# Mutating a minibinder against a YncE family protein

The target was a YncE family protein from Erythrobacteraceae, possibly a single domain of it.

Target sequence: MSPDGSQLWVSSNRDNVAYRLDPDTLEVRAEVPTGKVPIRLAMHPGGDYVVSSNYGSGDLTVIDTSTDTVERTIPVSGSSEVAQVTLVFSEDGTRLYAAETATDTIAEVDFASGEVLRRLPTGPGDDGLAVID

Starting minibinder sequence: GRKYVLIVSLQDLTREELKIIAEKLRKVLKKARKNGMSKEEMLRELEELLEELYEEYGISPRDVDIRGFVIEQ

This is the structural model for those sequences.
């Protein structure tokens, strides 16, 4: 159970972890293992999940912020050659969009099931996904 | 109230650079909680922080991704 409402999360590509820091003291509160090269993080709108986009393993690590533990891993691109980078939640939190920059697609993922619903074409090298809130 | 979440993703940063970013983020969170920042104000603060990190410390925006979230309670 989080003692306050504020959260500070830092991923480390080198260490393949997501750190949770105390927002007042900066002490490491939790060290949560991810897939390889957790290059981006996204927060579910309710603050109850942090998700890492793992460039190296081509998957997503879903972290439960109430326990600071991995809930599940969602396979997406499956390969570092796809260059899976930017990750954003839809406004209602039901979808995740993962940029696959080497293939110029965006993987649309159903958050609840972990299913990759489809891949949407983008312009070349577009990893600048934005969430319209 | 509001909860404030800052998320940073680091690529190839040194411990010194990490310390600089962490201290700046702590100040942003403290300011956000004190002032009751809106989502728009948080985004503006983070854009200014990214500019400062590049201009003052030489930390490239390609090596760091910072996102801020405001969660209504």
């Amino acid at each position: 159970m989080s003692p306050d409402g504020s959260q500070l999360w830092v991923s480390s590509n080198r260490d393949n972890v997501a750190y949770r820091l105390d927002p007042d003291t900066l002490e490491v509160r939790a060290e949560v293992p991810t897939g390889k090269v957790p290059i981006r993080l996204a927060m579910h709108p309710g603050g109850d999940y942090v998700v890492s986009s793992n460039y190296g393993s081509g998957d997503l690590t879903v972290i439960d912020t109430s326990t600071d533990t991995v809930e599940r891993t969602i396979p997406v691109s499956g390969s570092s050659e796809v260059a899976q980078v930017t990750l954003v939640f839809s406004e209602d939190g039901t979808r995740l969009y993962a940029a696959e920059t080497a293939t110029d697609t965006i993987a649309e993922v159903d958050f609840a099931s972990g299913e990759v619903l489809r891949r949407l074409p983008t312009g070349p090298g577009d990893d600048g996904l934005a969430v319209i809130d | 109230g509001r909860k404030y979440v800052l998320i940073v993703s680091l690529q190839d940063l040194t411990r010194e650079e990490l310390k600089i970013i962490a201290e700046k983020l702590r100040k942003v969170l403290k300011k956000a909680r004190k002032n009751g920042m809106s989502k728009e104000e948080m985004l503006r603060e983070l854009e200014e922080l990214l500019e400062e990190l590049y201009e003052e410390y030489g930390i490239s925006p390609r090596d760091v991704d910072i996102r801020g979230f405001v969660i209504e309670q």

Every structure and effect on binding described here was predicted by computation, and none was measured.

## Design 1

Mutating the binder's I to Q at position 7 was predicted to be deleterious. I7, in the first strand, had rested against target L41, A42 and M43, but the mutant could not be placed reliably on the target. A polar amide probably suited this hydrophobic patch poorly. The starting design was retained.

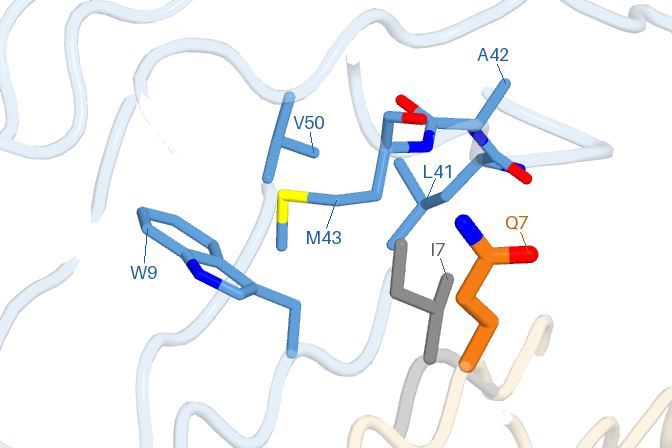
I to Q at position 7 near target L41, A42 and M43, with the old side chain gray, the new one orange and target residues blue. Throughout, dashed lines are the polar contacts of just the one model drawn; the discussion ignores those that don't recur across predictions.

## Design 2

With V to W at position 5, predicted affinity fell. V5, on the same face of the binder's first strand as I7, had touched target Q7 and M43. No trustworthy complex emerged with tryptophan, whose large ring may not have fitted there. V5 stayed.

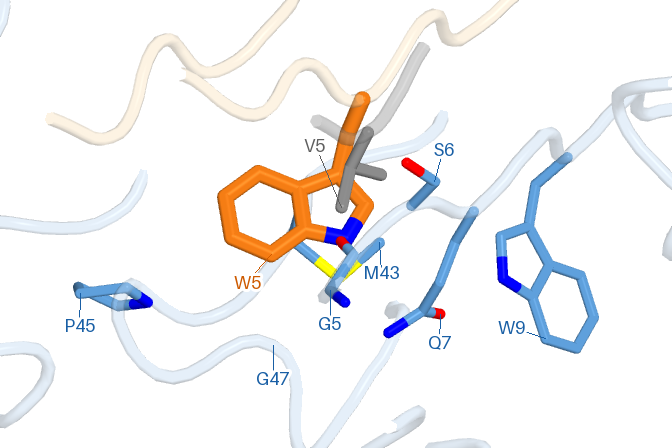
V to W at position 5, with target Q7, W9 and M43.

## Design 3

F to V at position 69 was predicted to strengthen binding. Both residues, in the binder's second strand, touched target M43, so the contacts did not explain the gain. Valine's preference for strands may have helped. This became the best design so far.

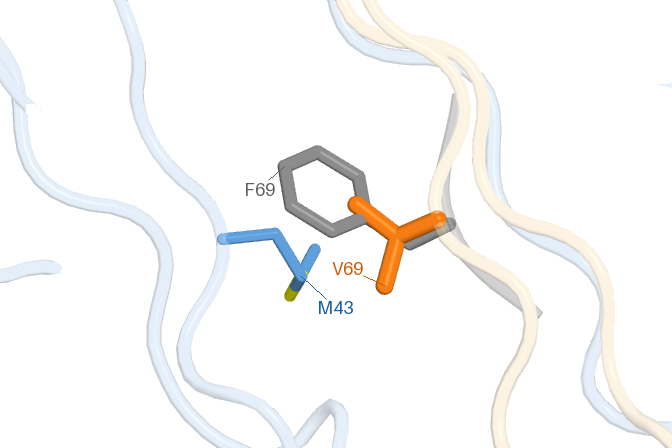
F to V at position 69, beside target M43.

## Design 4

I to Q at position 7, now alongside V69, was predicted to be strongly deleterious. Isoleucine's contacts with target L41, A42 and M43 again gave way to an uncertain binding mode. The repeat supported a need for a nonpolar side chain here, and design 3 was kept.

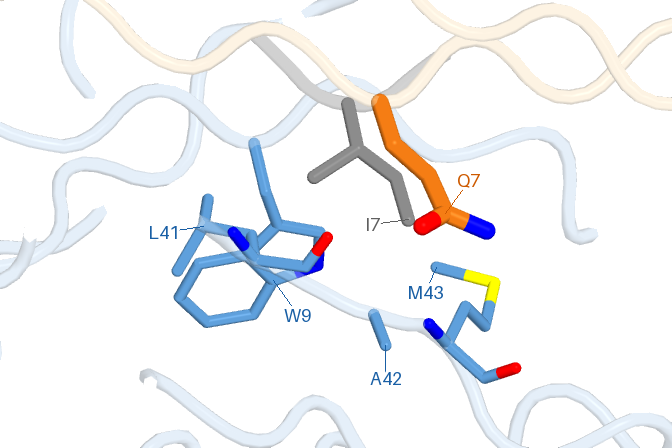
I to Q at position 7, with target W9, L41, A42 and M43.

## Design 5

Predicted affinity fell sharply with S to Q at position 9. The binder's S9, in the first strand, had touched target R40 and hydrogen-bonded to target S11 and the backbone of L41. The mutant's placement was unreliable. Glutamine can also form hydrogen bonds, but was probably too long for partners so close to the strand. S9 stayed.

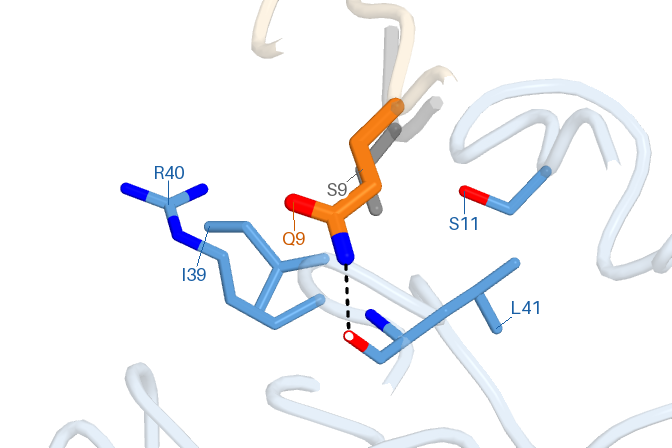
S to Q at position 9, among target S11, I39, R40 and L41.

## Design 6

Together, I to L at position 7 and D to R at position 65 were predicted to weaken binding greatly. Binder I7 had met the target's hydrophobic patch, while D65, in the second strand, had formed a salt bridge with target R40. No dependable complex was obtained. Two arginines might have repelled each other, but this design alone could not separate the mutations. Neither was kept.

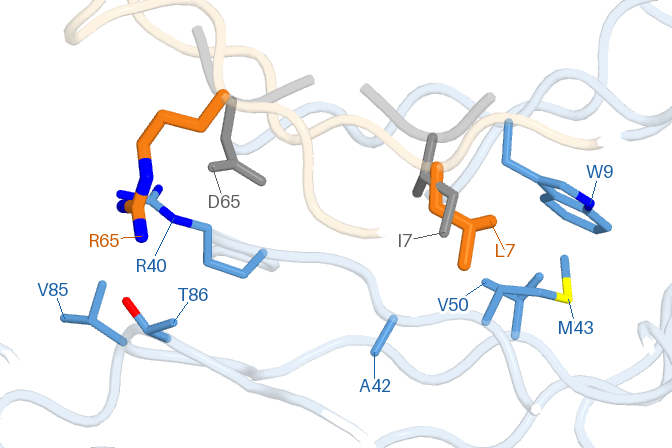
I to L at position 7 and D to R at position 65, laid onto the earlier design's pose, with target W9, R40, A42 and M43.

## Design 7

On its own, I to L at position 7 was predicted to be highly beneficial. Leucine kept the contacts with target L41, A42 and M43 and added W9. Further along the binder, S9 traded its hydrogen bond to the backbone of target L41 for one to that of I39. Binder L10 gained a backbone-to-backbone hydrogen bond with target N13, and binder Q11 also bonded to N13.

Leucine branches farther from the backbone than isoleucine, which may have filled the patch better and let the strand settle. The result also implicated R65 in the loss in design 6. With L7 and V69, this became the best design so far.

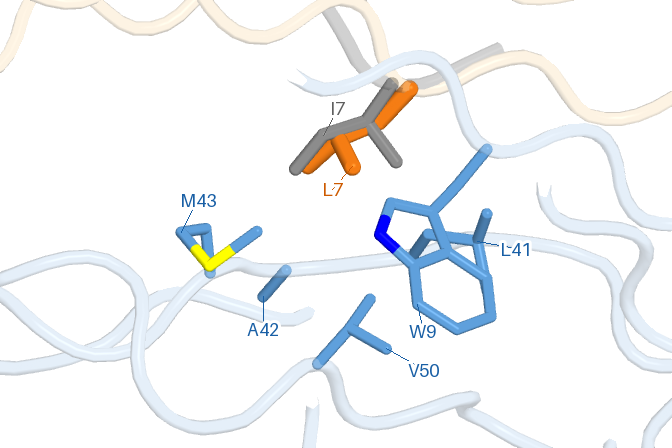
I to L at position 7, with target W9, L41, A42 and M43.

## Design 8

Y to R at position 4, paired with D to M at position 65, lowered predicted affinity steeply. Binder Y4, in the first strand, had hydrogen-bonded through its backbone to target S6 and Q7, and D65 had paired with target R40. The mutant had no convincing placement. Methionine could not replace the salt bridge, and arginine may have unsettled the strand, but neither effect was isolated. Both mutations were dropped.

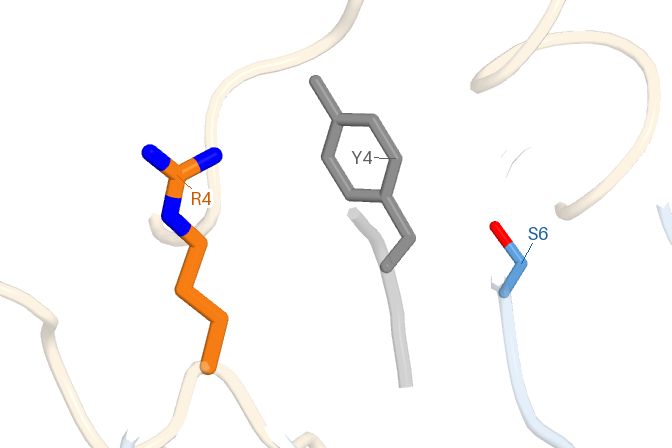
Y to R at position 4, laid onto the earlier design's pose, near target S6.

## Design 9

R to Y at both positions 33 and 67 was predicted to be very deleterious. In the binder's first helix, R33 had made salt bridges with target D4 and D24, whereas Y33 merely touched target P3. In the second strand, R67 had hydrogen-bonded to the backbone of target L41 and L87, whereas Y67 lay against target R40 and bonded to it.

Binder Y4 also lost its bond to target S6, and binder D65 its close packing with R40. Arginine probably suited the acidic side chains and backbone carbonyls better, though each mutation's share was unknown. Both arginines stayed.

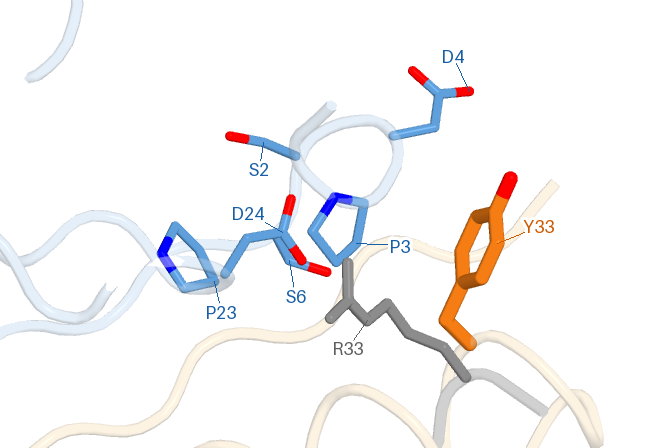
R to Y at position 33, with target P3, D4 and D24.

## Design 10

L to E at position 6 was predicted to weaken binding severely. Binder L6 had paired its backbone with target Q7 and W9, joining the two proteins' strands, and the mutant could not be positioned with confidence. Glutamate has the same backbone groups, so the cause was probably indirect, perhaps a buried charge or a less stable strand. L6 stayed.

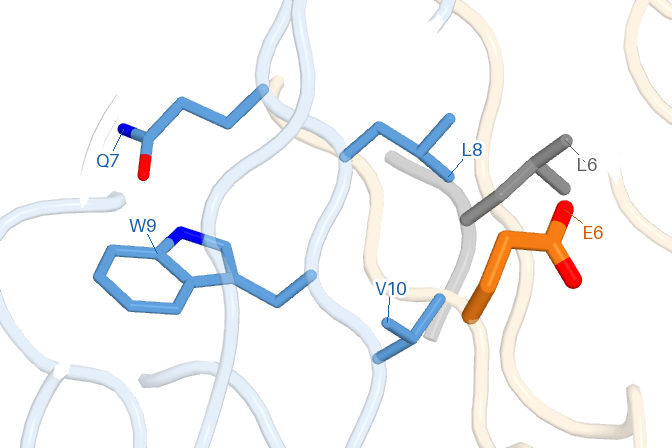
L to E at position 6, alongside target Q7, L8, W9 and V10.

## Design 11

Predicted affinity rose with K to R at position 30 plus D to H at position 65. In the binder's first helix, K30 had made no lasting target contact, but R30 formed a salt bridge with target D24 and hydrogen-bonded to its backbone. H65 stayed against target R40, replacing the salt bridge with a hydrogen bond. Binder E23 lost its packing with target L26.

Arginine's broad charged tip may have helped it engage D24, and an acid at position 65 appeared dispensable. Neither mutation could be credited separately. Both were carried forward in what became the best design so far.

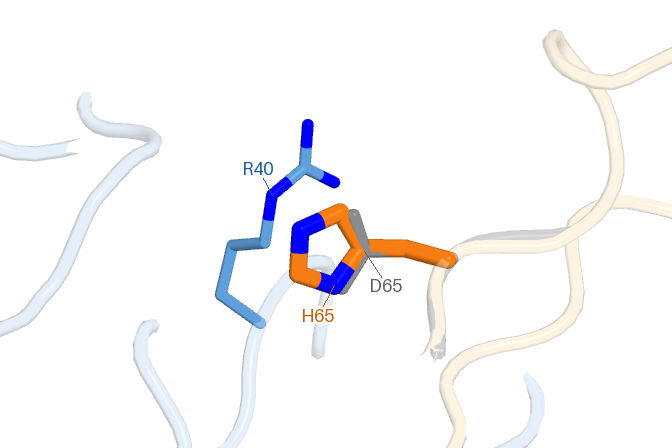
D to H at position 65, beside target R40.

## Design 12

V to T at position 5 was predicted to be strongly deleterious. Binder V5 had nestled against target Q7 and M43, while the mutant's binding mode was uncertain. Threonine resembles valine in shape but swaps a methyl for a hydroxyl, so lost hydrophobic contact may have mattered in this background. V5 was retained.

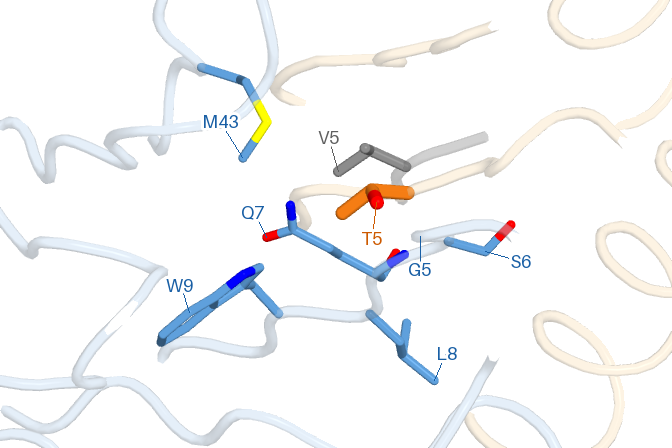
V to T at position 5, laid onto the earlier design's pose, with target Q7, W9 and M43.

## Design 13

K to R at position 3 was predicted to be neutral. At the start of the binder's first strand, arginine preserved lysine's contact with target G5 and added a hydrogen bond to the backbone of target G46. Such a peripheral bond may have offered little over bonding to water. K3 stayed.

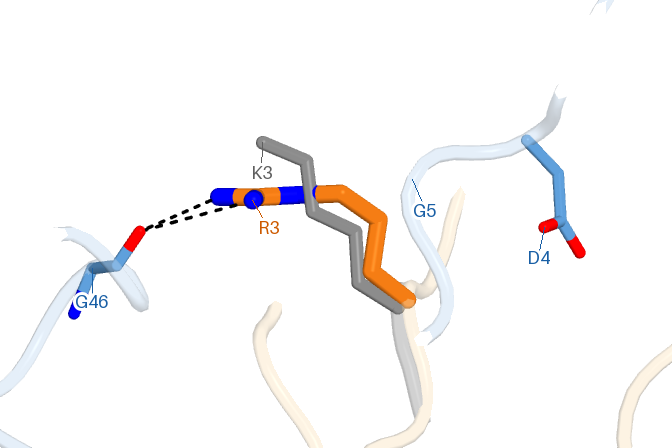
K to R at position 3, near target D4, G5 and G46.

## Design 14

Combining V to T at position 5 with A to L at position 22 left predicted affinity about level. T5 touched target Q7 and M43, as valine had. In the binder's first helix, L22 kept alanine's contact with target L26 and also reached target L21. Binder V69 regained contact with target M43, while binder L25 lost contact with target L8.

Compared with design 12, the larger hydrophobic residue at position 22 appeared to offset the cost of T5, although it was never tested alone. Neither mutation was adopted.

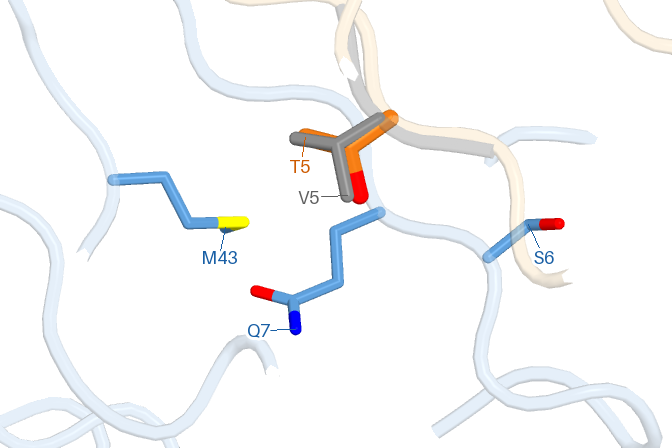
V to T at position 5, with target S6, Q7 and M43.

## Design 15

Little change in binding was predicted for L to M at position 29. Leucine, in the binder's first helix, had leaned on target P23, and methionine touched both P23 and S6. Either hydrophobic side chain seemed adequate, and L29 was kept.

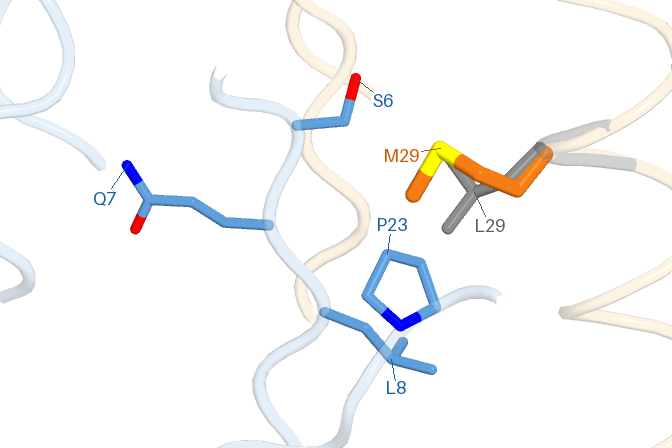
L to M at position 29, near target S6 and P23.

## Design 16

K to D at position 27 was predicted to be neutral. Neither residue, in the binder's first helix, made a persistent target contact, which probably explained why reversing the charge mattered so little. K27 stayed.

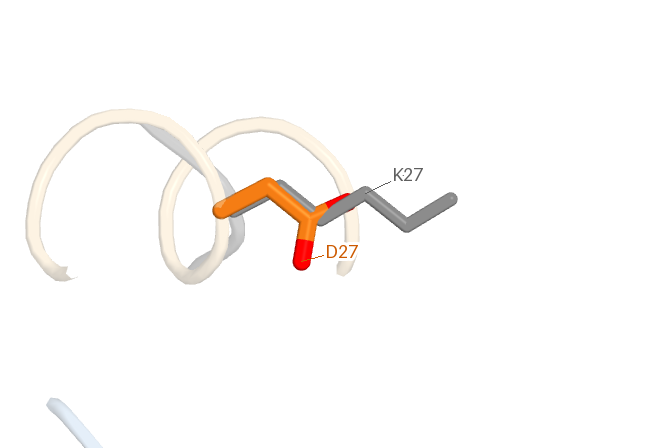
K to D at position 27, with no target residue close enough to be drawn.

## Design 17

Predicted affinity held steady with L to V at position 43. This site in the binder's second helix had no stable target contact before or after, so the smaller side chain presumably left the interface intact. The mutation was not kept.

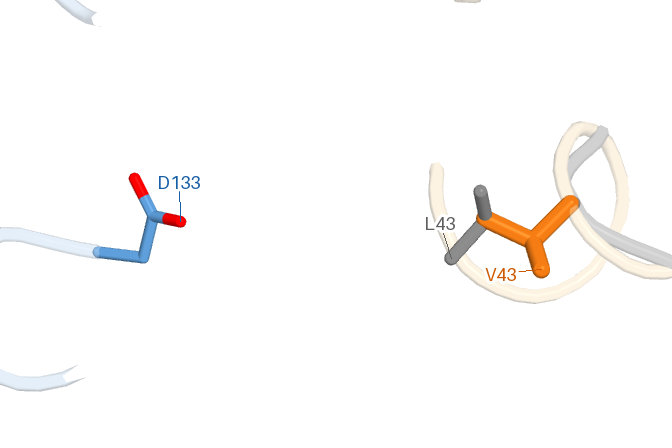
L to V at position 43, with target D133.

## Design 18

E to K at position 23 had essentially no predicted effect on binding. From the binder's first helix, both side chains only grazed target L26, whose uncharged side chain offered little reason to prefer either charge. Design 11 remained the best design so far.

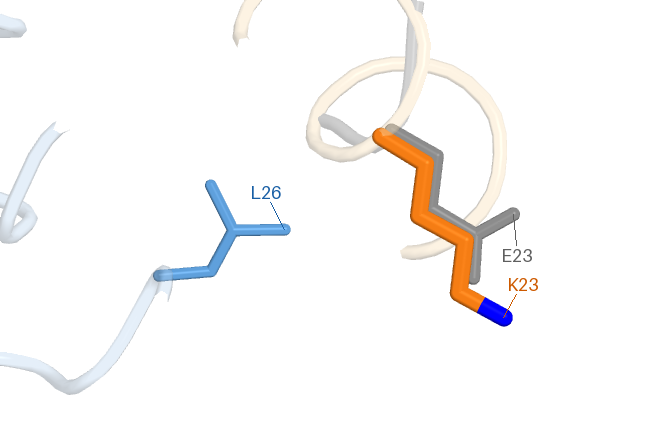
E to K at position 23, near target L26.

## Design 19

L to I at position 7, together with S to T at position 9, was predicted to weaken binding greatly. Binder I7 still met target L41, A42 and M43 but no longer W9. T9 kept the hydrogen bond to target S11 and touched I39, but lost serine's bond to the I39 backbone.

Binder V8 lost a hydrogen bond to target S11, binder Q11 its bond to N13, and binder D12 its salt bridge with R14, although binder E23 regained packing with target L26. Undoing the mutation from design 7 plausibly contributed, but threonine's role was not isolated. Both mutations were discarded.

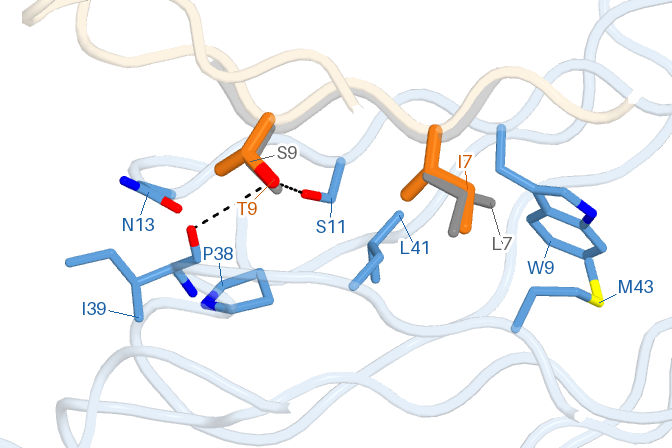
L to I at position 7 and S to T at position 9, with target W9, S11, I39, L41 and M43.

## The best design overall

Design 11 finished best, with a confidently modelled interface and much higher predicted affinity than the start. It carried I to L at position 7, K to R at position 30, D to H at position 65 and F to V at position 69.

Final sequence: GRKYVLLVSLQDLTREELKIIAEKLRKVLRKARKNGMSKEEMLRELEELLEELYEEYGISPRDVHIRGVVIEQ

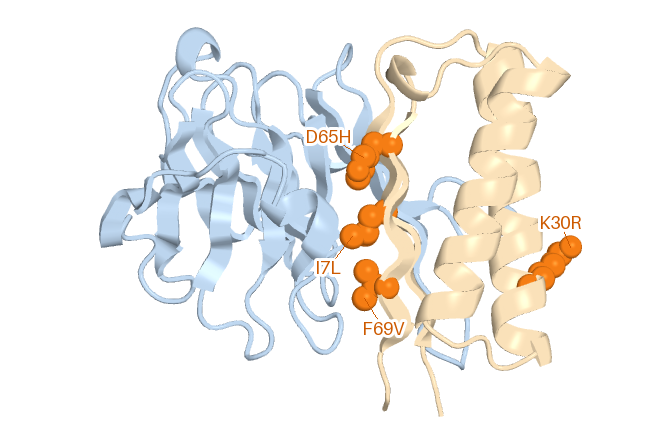
The whole final complex, with the target pale blue, the binder pale orange and side chains that differ from the start shown as orange spheres.

## What this target wants from a binder

The predictions favored a binder strand, spanning positions 4 to 10, paired with the target backbone from Q7 to N13. It did best with a compact hydrophobic valine at position 5, leucine at 6, leucine at 7 against target W9, L41, A42 and M43, and a small polar serine at 9. The substitutions to avoid were W at 5, E at 6 and Q at 7 or 9, while T at 5 was tolerated only alongside L22.

On the first helix, the favored design placed nonpolar residues at 22, 25 and 29 against target L26, L8 and P23, and arginines at 26, 30 and 33 around target D24. On the second strand, it had valine at 69, arginine at 67 bonding to the target backbone, and histidine at 65 beside target R40. Aspartate also served at 65, but arginine was disfavored, as was replacing R33 and R67 together with tyrosine. The mutations tried at binder positions 3, 23, 27, 29 and 43 made little difference to predicted binding.